# A minibinder against a bacterial VWA domain-containing protein

Target, a bacterial VWA domain-containing protein: MQSMTGQELLLFYMVCDESGSMGPNGGIQAINTALPELHATLAADPLVVDKSRLAIIAFSDNAEVILPLSKVTDVSDMPGVQEAGVTNYGQAFRLLRTTIEHDVESLKQQGFRVYRPCVFFMSDGEPSDQWEPEYQNLMNHRYHPGIVAFGVDGAEPAILARIATLKCYVGRDTVGAGRALASVMSSIGNSIISSTSNAHDGPANIDLPPVIDGFDTVPLMPLDTL

Starting minibinder: MITKQEALDLVERYRDEIAAARGSDDEETAAEIRNYAVRLVDMGVATDPFQVMRQLLLPPGSIIEDDDDERIEALLARN

Predicted structure:
């Protein structure tokens, strides 16, 4: 078996709101339809398979790792999300912090070098909890991620703009949440492929679309801490 | 006194300059970033110069190093 010591890995975390509103607005169906398609697209790209890893966290009342950080070809069945309770952003940030810490430490122990993780955060609602302390704990961690935020339906743009560190996209009122989330999932796939290609060919950079159909880009609070 | 939007525009332009210098060990560049982070806190745009420096120096396209935070703390303490 060839040594993978010193190989550099891109780490991608999808964090999916599965709160109760995601059922009626079509968000659950959109995510569950798109995840197998995303898997097929990523698994067909040899650079993504070799040089990136994907994890998926779902959250509502609590948060759960529904896909542990994986090489995409090691995944036989993509998970799904299930309509659940309220929208506790703090639970998502807490689990994300502990998951990233575990994953980075594990990969470094295996001899990998890892890029600072990239998070794709998706929500259709305002947070139900006092999320700011756990967000601060995540962003104060030595393995803090970059965050791309996507808001659909009832998500609060001002809150997402505080959370995002890279880019924040908010769907226009004229686009239904299901359709908007399908576009988000496609854009995430393209971003993973493009970012992995960039890291292979030169200086690493997370590549994000300047425009997603049906979305506005929201200005960030560039270095805001709570 | 600059407006909040003017401060945000300035940060974005500065990030472009840092991206162009990525990988540089230039002491002068590090000092400029430190002074900028302190100025953002003084203007009330940010709350913690350490966090500003982390965002500017440790973007997602950077490899995680064990001493990242220690290096930033050292840069912040320097005059």
């Amino acid at each position: 078996m060839q040594s993978m010591t010193g190989q550099e890995l891109l780490l991608f975390y999808m964090v999916c709101d599965e709160s109760g509103s995601m059922g009626p607005n079509g968000g659950i169906q959109a995510i569950n339809t798109a995840l197998p398609e995303l898997h097929a697209t990523l698994a067909a790209d040899p650079l993504v398979v070799d040089k990136s890893r994907l994890a998926i966290i779902a959250f509502s009342d609590n948060a759960e790792v529904i896909l542990p950080l994986s090489k995409v070809t090691d995944v036989s069945d993509m998970p799904g999300v299930q309509e659940a309770g309220v929208t506790n952003y703090g639970q998502a940030f807490r689990l994300l912090r502990t998951t990233i810490e575990h994953d980075v430490e594990s990969l470094k122990q295996q001899g990998f070098r890892v890029y600072r993780p990239c998070v794709f955060f998706m929500s259709d609602g305002e947070p139900s909890d006092q999320w700011e302390p756990e967000y601060q704990n995540l962003m104060n961690h030595r393995y803090h991620p970059g965050i791309v935020a996507f808001g659909v339906d009832g998500a609060e743009p001002a809150i997402l703009a505080r959370i995002a560190t890279l880019k924040c996209y908010v769907g226009r009122d004229t686009v239904g949440a299901g359709r908007a989330l399908a576009s988000v999932m496609s854009s995430i796939g393209n971003s993973i492929i493009s970012s992995t290609s960039n890291a292979h060919d030169g200086p690493a950079n997370i590549d994000l679309p300047p425009v997603i159909d049906g979305f506005d880009t929201v200005p960030l609070m560039p270095l805001d801490t709570l | 006194m600059i407006t909040k939007q003017e401060a945000l525009d300035l940060v974005e332009r500065y990030r472009d300059e840092i991206a162009a210098a990525r990988g540089s060990d230039d002491e002068e560049t590090a000092a400029e970033i430190r002074n900028y982070a302190v100025r953002l806190v003084d203007m009330g745009v940010a709350t913690d110069p350490f966090q500003v420096m982390r965002q500017l120096l440790l973007p997602p396209g950077s490899i995680i190093e064990d001493d990242d935070d220690e290096r930033i703390e050292a840069l912040l303490a320097r005059n």

The binder's loop after helix 3 runs along target residues Arg113 to Arg116, with nearby acidic side chains facing the target's lysine and arginines. Helix 3 meets target residues Met139 to His144, and helices 1 and 3 reach the target's C-terminal stretch. All structures and binding effects described here come from computation, not from measurement. Each mutant changes one binder residue and is compared with the working design, the best so far, which is initially the starting sequence.

## Acidic side chains and nearby loops

The predicted binding outcome for D66E is a wash. The longer glutamate keeps this loop position's salt bridge to target Lys108 and adds a backbone hydrogen bond to Arg142. Either acid appears able to reach the flexible lysine.

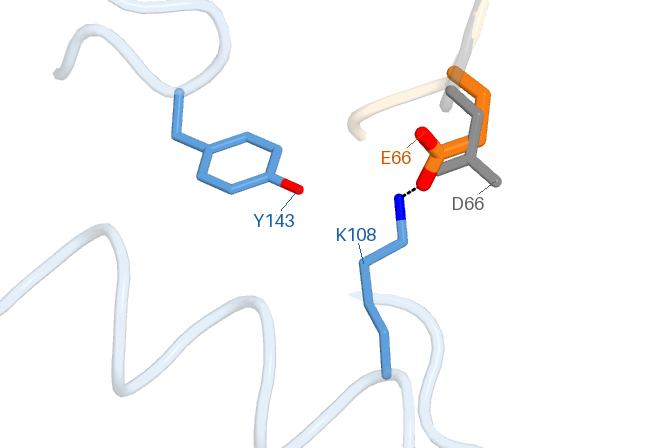
D66E near target Lys108 and Tyr143, with the old side chain gray, the new one orange and target residues blue. These views use one predicted model apiece and draw its polar contacts as dashes; some don't hold up in repeat predictions, and the text doesn't count them.

The D68E mutant shows essentially unchanged binding in the model. Glutamate in helix 4 pairs with target Arg116 just as aspartate does, suggesting that the exact length of the acid matters little. Elsewhere, binder Leu8 settles against target Met221.

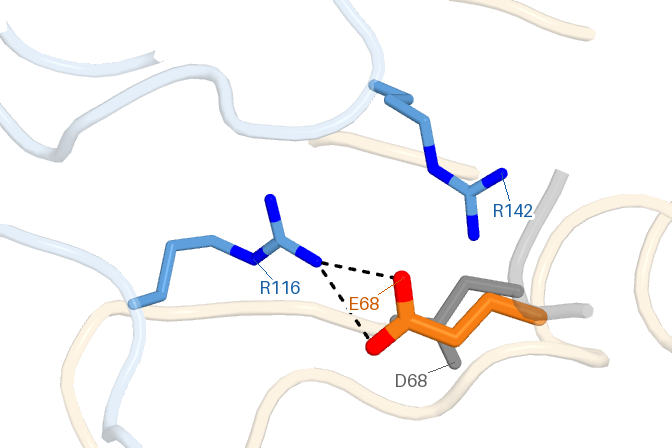
D68E with target Arg116 and Arg142.

Predicted affinity for T47S is effectively unaltered. Threonine in this loop has no lasting contact, whereas serine hydrogen-bonds to target Asp224 through both backbone and side chain. Such bonds may merely replace bonds to water.

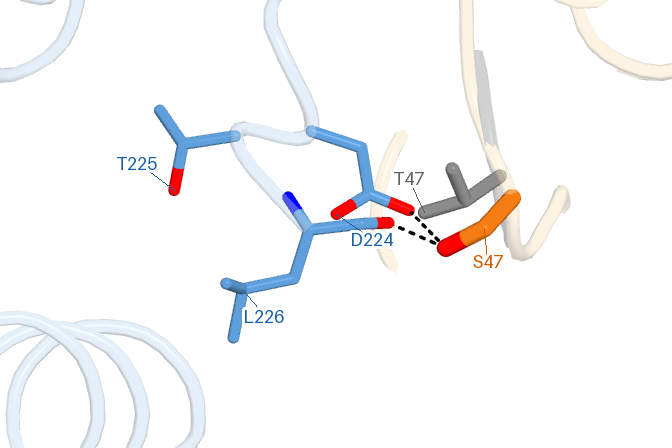
T47S with target Asp224, Thr225 and Leu226.

What E65Q does, in the model, is leave binding about as it was. The loop's salt bridge to target Arg113 fades to a glancing contact with the uncharged glutamine. Binder Glu70 meanwhile pairs with target Arg142, which may compensate.

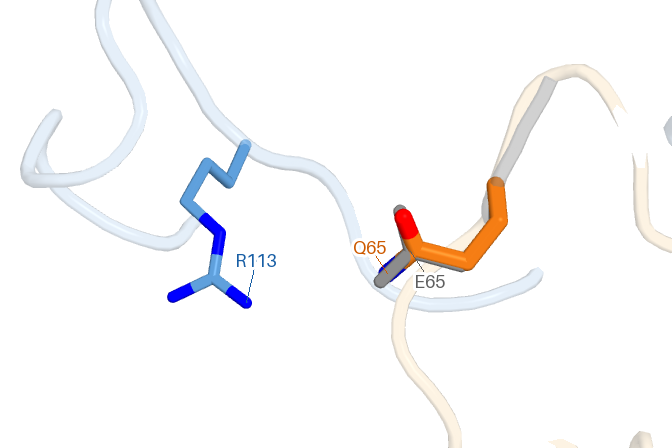
E65Q with target Arg113.

## Helix 1 and the edge of the site

Against the target, the L8Y mutant is predicted to perform on a par with the working design. Leucine only grazes target Leu220, Met221 and Pro222, while the larger tyrosine rests on Met221. Aromatic rings pair well with methionine, but this contact seems too peripheral to count.

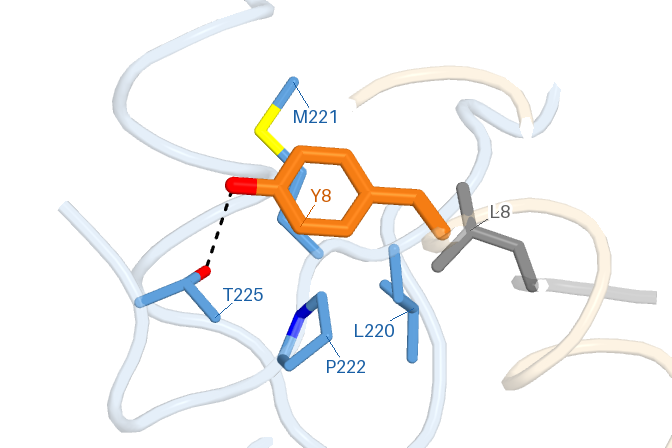
L8Y with target Leu220, Met221, Pro222 and Thr225.

The R15Q change is neutral for computed binding. Arginine merely brushes target Thr165 and glutamine makes no lasting contact, so there is probably little to lose.

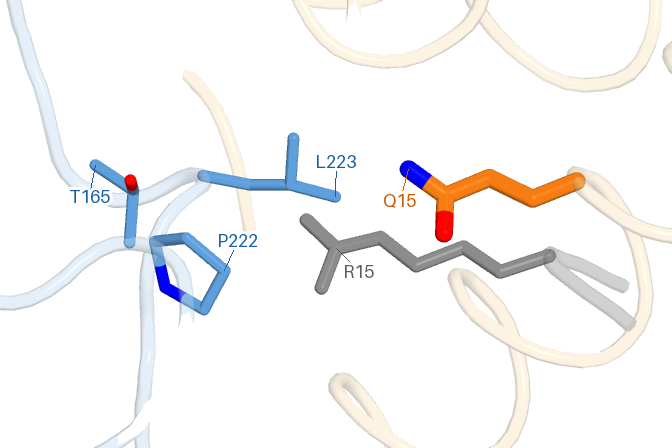
R15Q with target Thr165, Pro222 and Leu223.

## Helix 3 and its flanking loops

For P60N, the predicted outcome is a draw. The loop proline lies against target Leu166 and Ile206; asparagine keeps Leu166 and trades Ile206 for Gly146. Nearby, binder Gln55 gains a hydrogen bond to the target's Met139 backbone, while Gln51 loses its bond to Asn140 and some packing disappears. These exchanges may cancel.

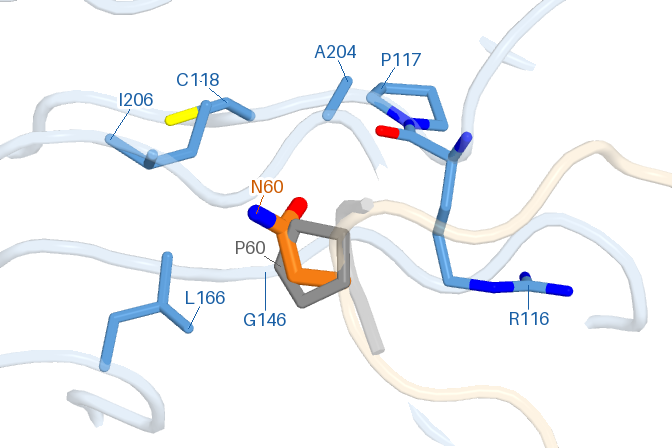
P60N with target residues including Gly146, Leu166 and Ile206.

The Q51N mutant shows much the same modelled binding. The shorter amide in helix 3 still hydrogen-bonds to target Asn140, and the loss of packing between binder Val52 and target Leu223 has no evident cost.

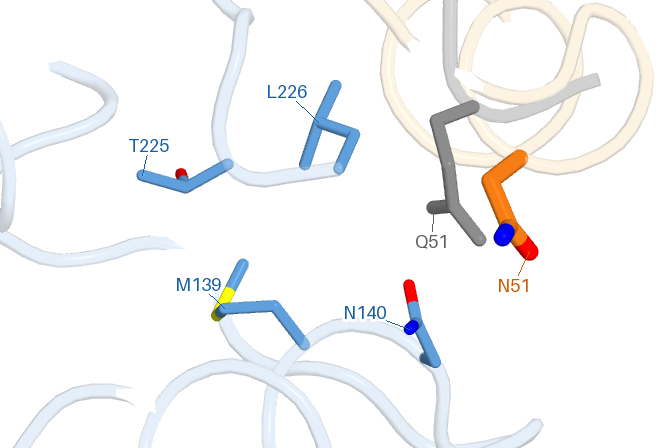
Q51N with target Met139, Asn140, Thr225 and Leu226.

Predicted affinity for I64Y is severely compromised. Isoleucine in the loop nestles among target Val104, Val114, Tyr115, Arg116 and Tyr143, and its backbone hydrogen-bonds to that of Val114. With tyrosine, the binder cannot be placed reliably. The long, rigid ring probably suits this pocket poorly. None of the changes so far is kept.

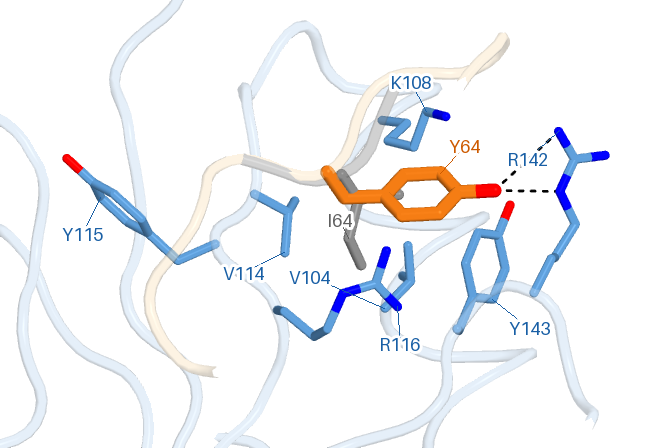
I64Y with target residues including Val104, Val114 and Tyr143.

What D48E does is boost predicted binding substantially. Neither acid at this loop position makes a lasting target contact, but the binder shifts. Its helix 2 now engages the target: Tyr36 lies on Thr165, Val38 lies on Leu223, and Arg39 hydrogen-bonds to the Ala161 backbone. Binder Val52, Arg54 and Leu58 give up contacts with target Leu223, Met139 and His144, respectively.

The gain plausibly comes from the new pose, although the contacts do not reveal why a slightly longer acid produces it. D48E becomes the working design.

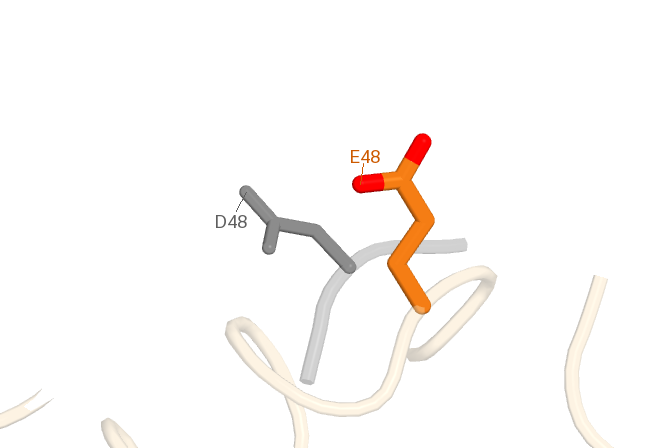
D48E, with the old binder laid onto the new pose and no target residue close enough to be drawn.

In the model, the I63Y mutant performs far worse than the working design. Tyrosine keeps the loop isoleucine's packing against target Glu8, Arg113 and Tyr115, and adds hydrogen bonds to Glu8 and Tyr115. However, the binder shifts and the helix 2 contacts of its Tyr36, Val38 and Arg39 vanish. The local additions apparently cannot make up for the altered pose.

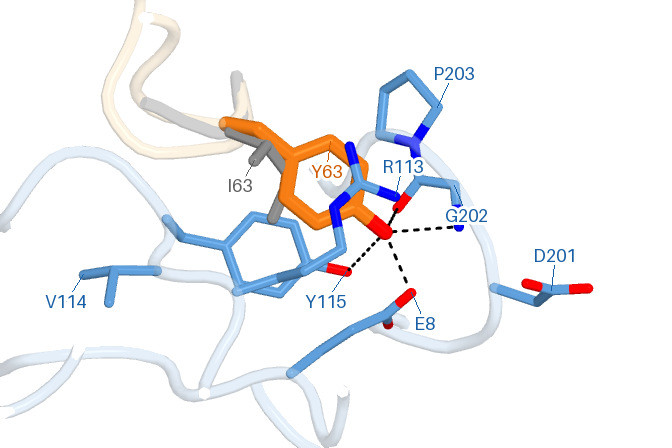
I63Y with target residues including Glu8, Arg113 and Tyr115.

The Q55M change hurts predicted binding badly. In the working design, this helix 3 glutamine hydrogen-bonds to the target's Met139 backbone and leans on His144. Methionine, which has no donor for that bond, touches Leu226 instead. The binder moves, helix 1 gains contacts with target Leu220 to Pro222, and the same helix 2 contacts are lost.

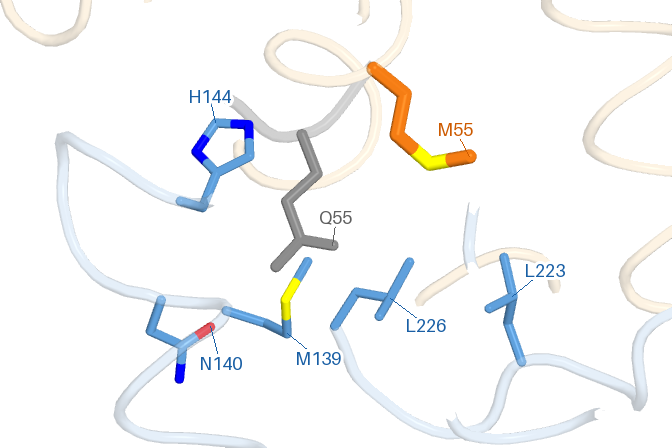
Q55M with target residues including Met139, His144 and Leu226.

The computed binding outcome for S62D is a heavy loss. Aspartate retains the loop's backbone hydrogen bond with target Arg116 but forms no salt bridge to it. The pose changes, again at the expense of helix 2. Local contacts do not explain this, though the added charge may alter the loop's preferred shape.

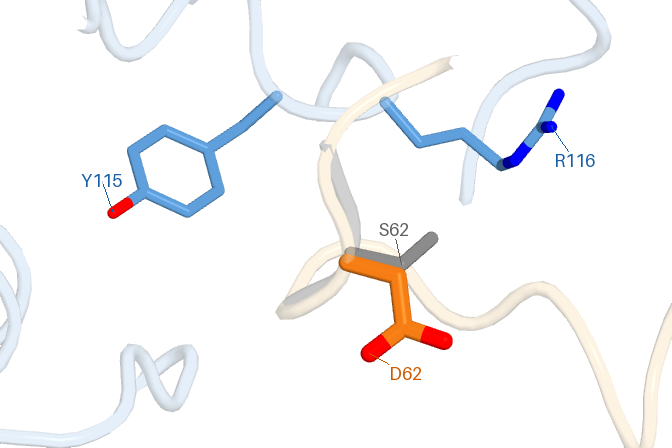
S62D with target Tyr115 and Arg116.

The Q55F mutant shows much poorer predicted binding. Phenylalanine rests on target Leu223, abandoning glutamine's contacts with Met139 and His144. The binder shifts, with helix 1 gaining contacts along the target's C-terminal stretch and helix 2 losing its hold. As methionine fares similarly, this position probably needs its polar amide.

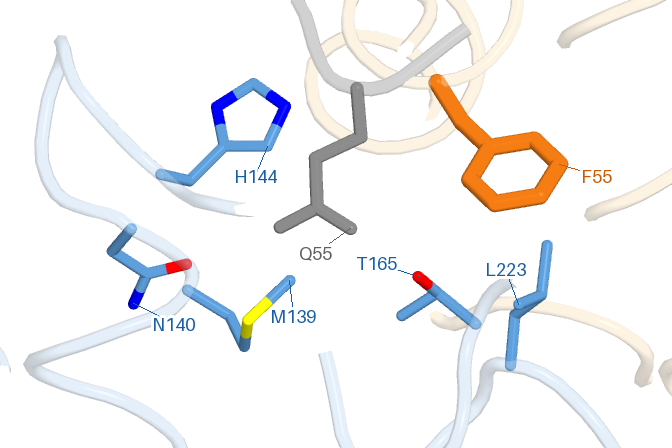
Q55F with target residues including Met139, His144 and Leu223.

Modelled affinity for D66W is sharply reduced. Tryptophan keeps the backbone hydrogen bond to target Arg142 but forfeits the salt bridge to Lys108, and the helix 2 contacts disappear as the binder moves. Since glutamate is tolerated in the starting design, lost charge, added bulk or both are likely responsible. The working design still carries D48E alone.

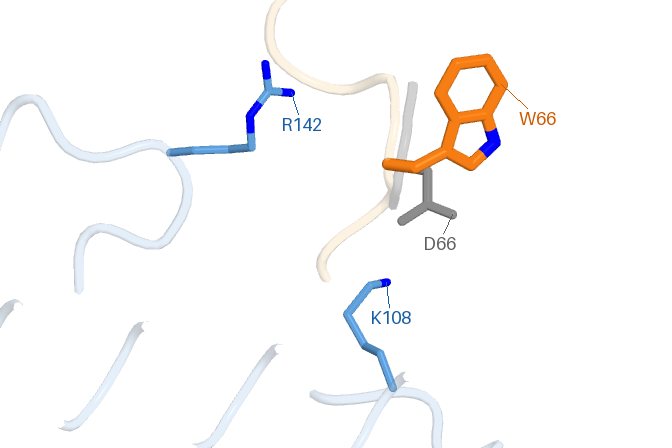
D66W with target Lys108 and Arg142.

## Helix 2 and the loop along Val114

What Y36Q does is improve predicted binding. Tyrosine in helix 2 lies against target Thr165, whereas glutamine has no lasting partner, so the contacts do not explain the gain. Perhaps a smaller, flexible polar side chain lets the helix sit more comfortably. The change joins D48E in the working design.

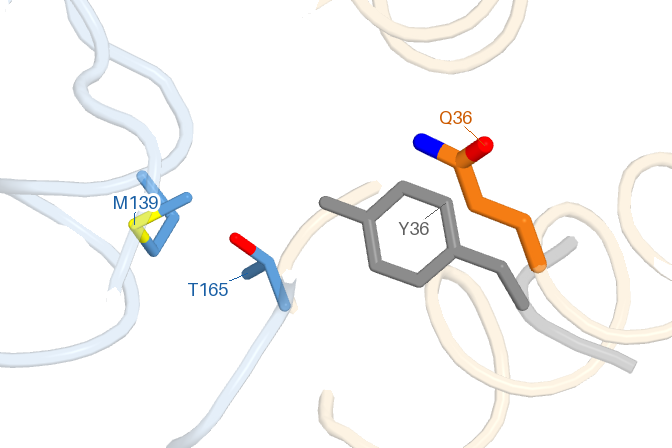
Y36Q with target Met139 and Thr165.

On this background, the I64Y mutant is predicted to perform worse than the working design. Tyrosine keeps the backbone bond to target Val114 and most of isoleucine's packing, adding contact with Pro117 and hydrogen bonds to the backbones of Tyr143 and His144. Yet it loses Val104, while binder Leu58 loses contacts with target Arg116 and His144, and binder Ser62 loses its side-chain bond to Arg116. The ring seems to unsettle the surrounding loop, and isoleucine stays.

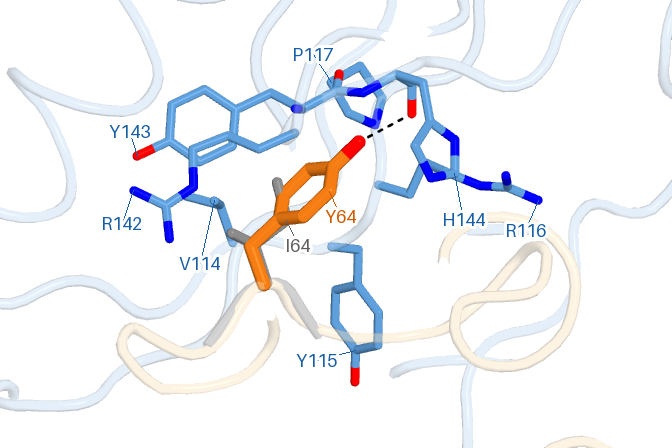
I64Y with target residues including Val114, Pro117, Tyr143 and His144.

## What the target wants from a binder

The best design overall is D48E+Y36Q, predicted to bind far better than the starting sequence and with a confidently modelled interface.

Final minibinder: MITKQEALDLVERYRDEIAAARGSDDEETAAEIRNQAVRLVDMGVATEPFQVMRQLLLPPGSIIEDDDDERIEALLARN

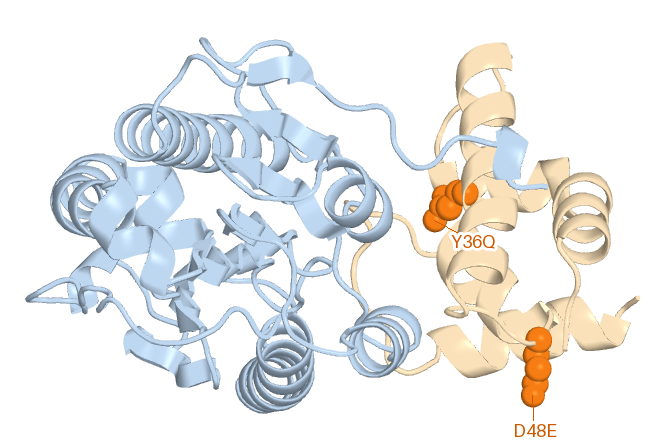
The final complex, with the target pale blue, the binder pale orange and the side chains that differ from the start as orange spheres.

The predictions favor a loop whose backbone pairs with target Val114 and Arg116, carrying a small serine at binder position 62 and branched aliphatic side chains at 63 and 64. Acids at 65, 66 and 68 meet target Arg113, Lys108 and Arg116. In the starting design, either acid serves at 66 or 68, and the charge at 65 is dispensable.

On helix 3, the modelled interface uses an amide at 51 for target Asn140, Arg54 for the Asn140 backbone and Gln55 for the Met139 backbone. Binder Arg39 bonds to the backbones of target Ala161, Arg162 and Ala164, while binder Met43 and Val45 cover a largely nonpolar patch around target Trp131, Tyr135 and Met139. Positions 39, 43, 45 and 54 are not varied here, so their importance is inferred from the structure.

The predictions also favor glutamate at 48 and glutamine at 36, although neither has a lasting target contact. They disfavor tyrosine at 63 or 64, aspartate at 62, tryptophan at 66 and hydrophobic replacements at 55, even where these add local contacts, and above all changes that pull helix 2 from its place on the target.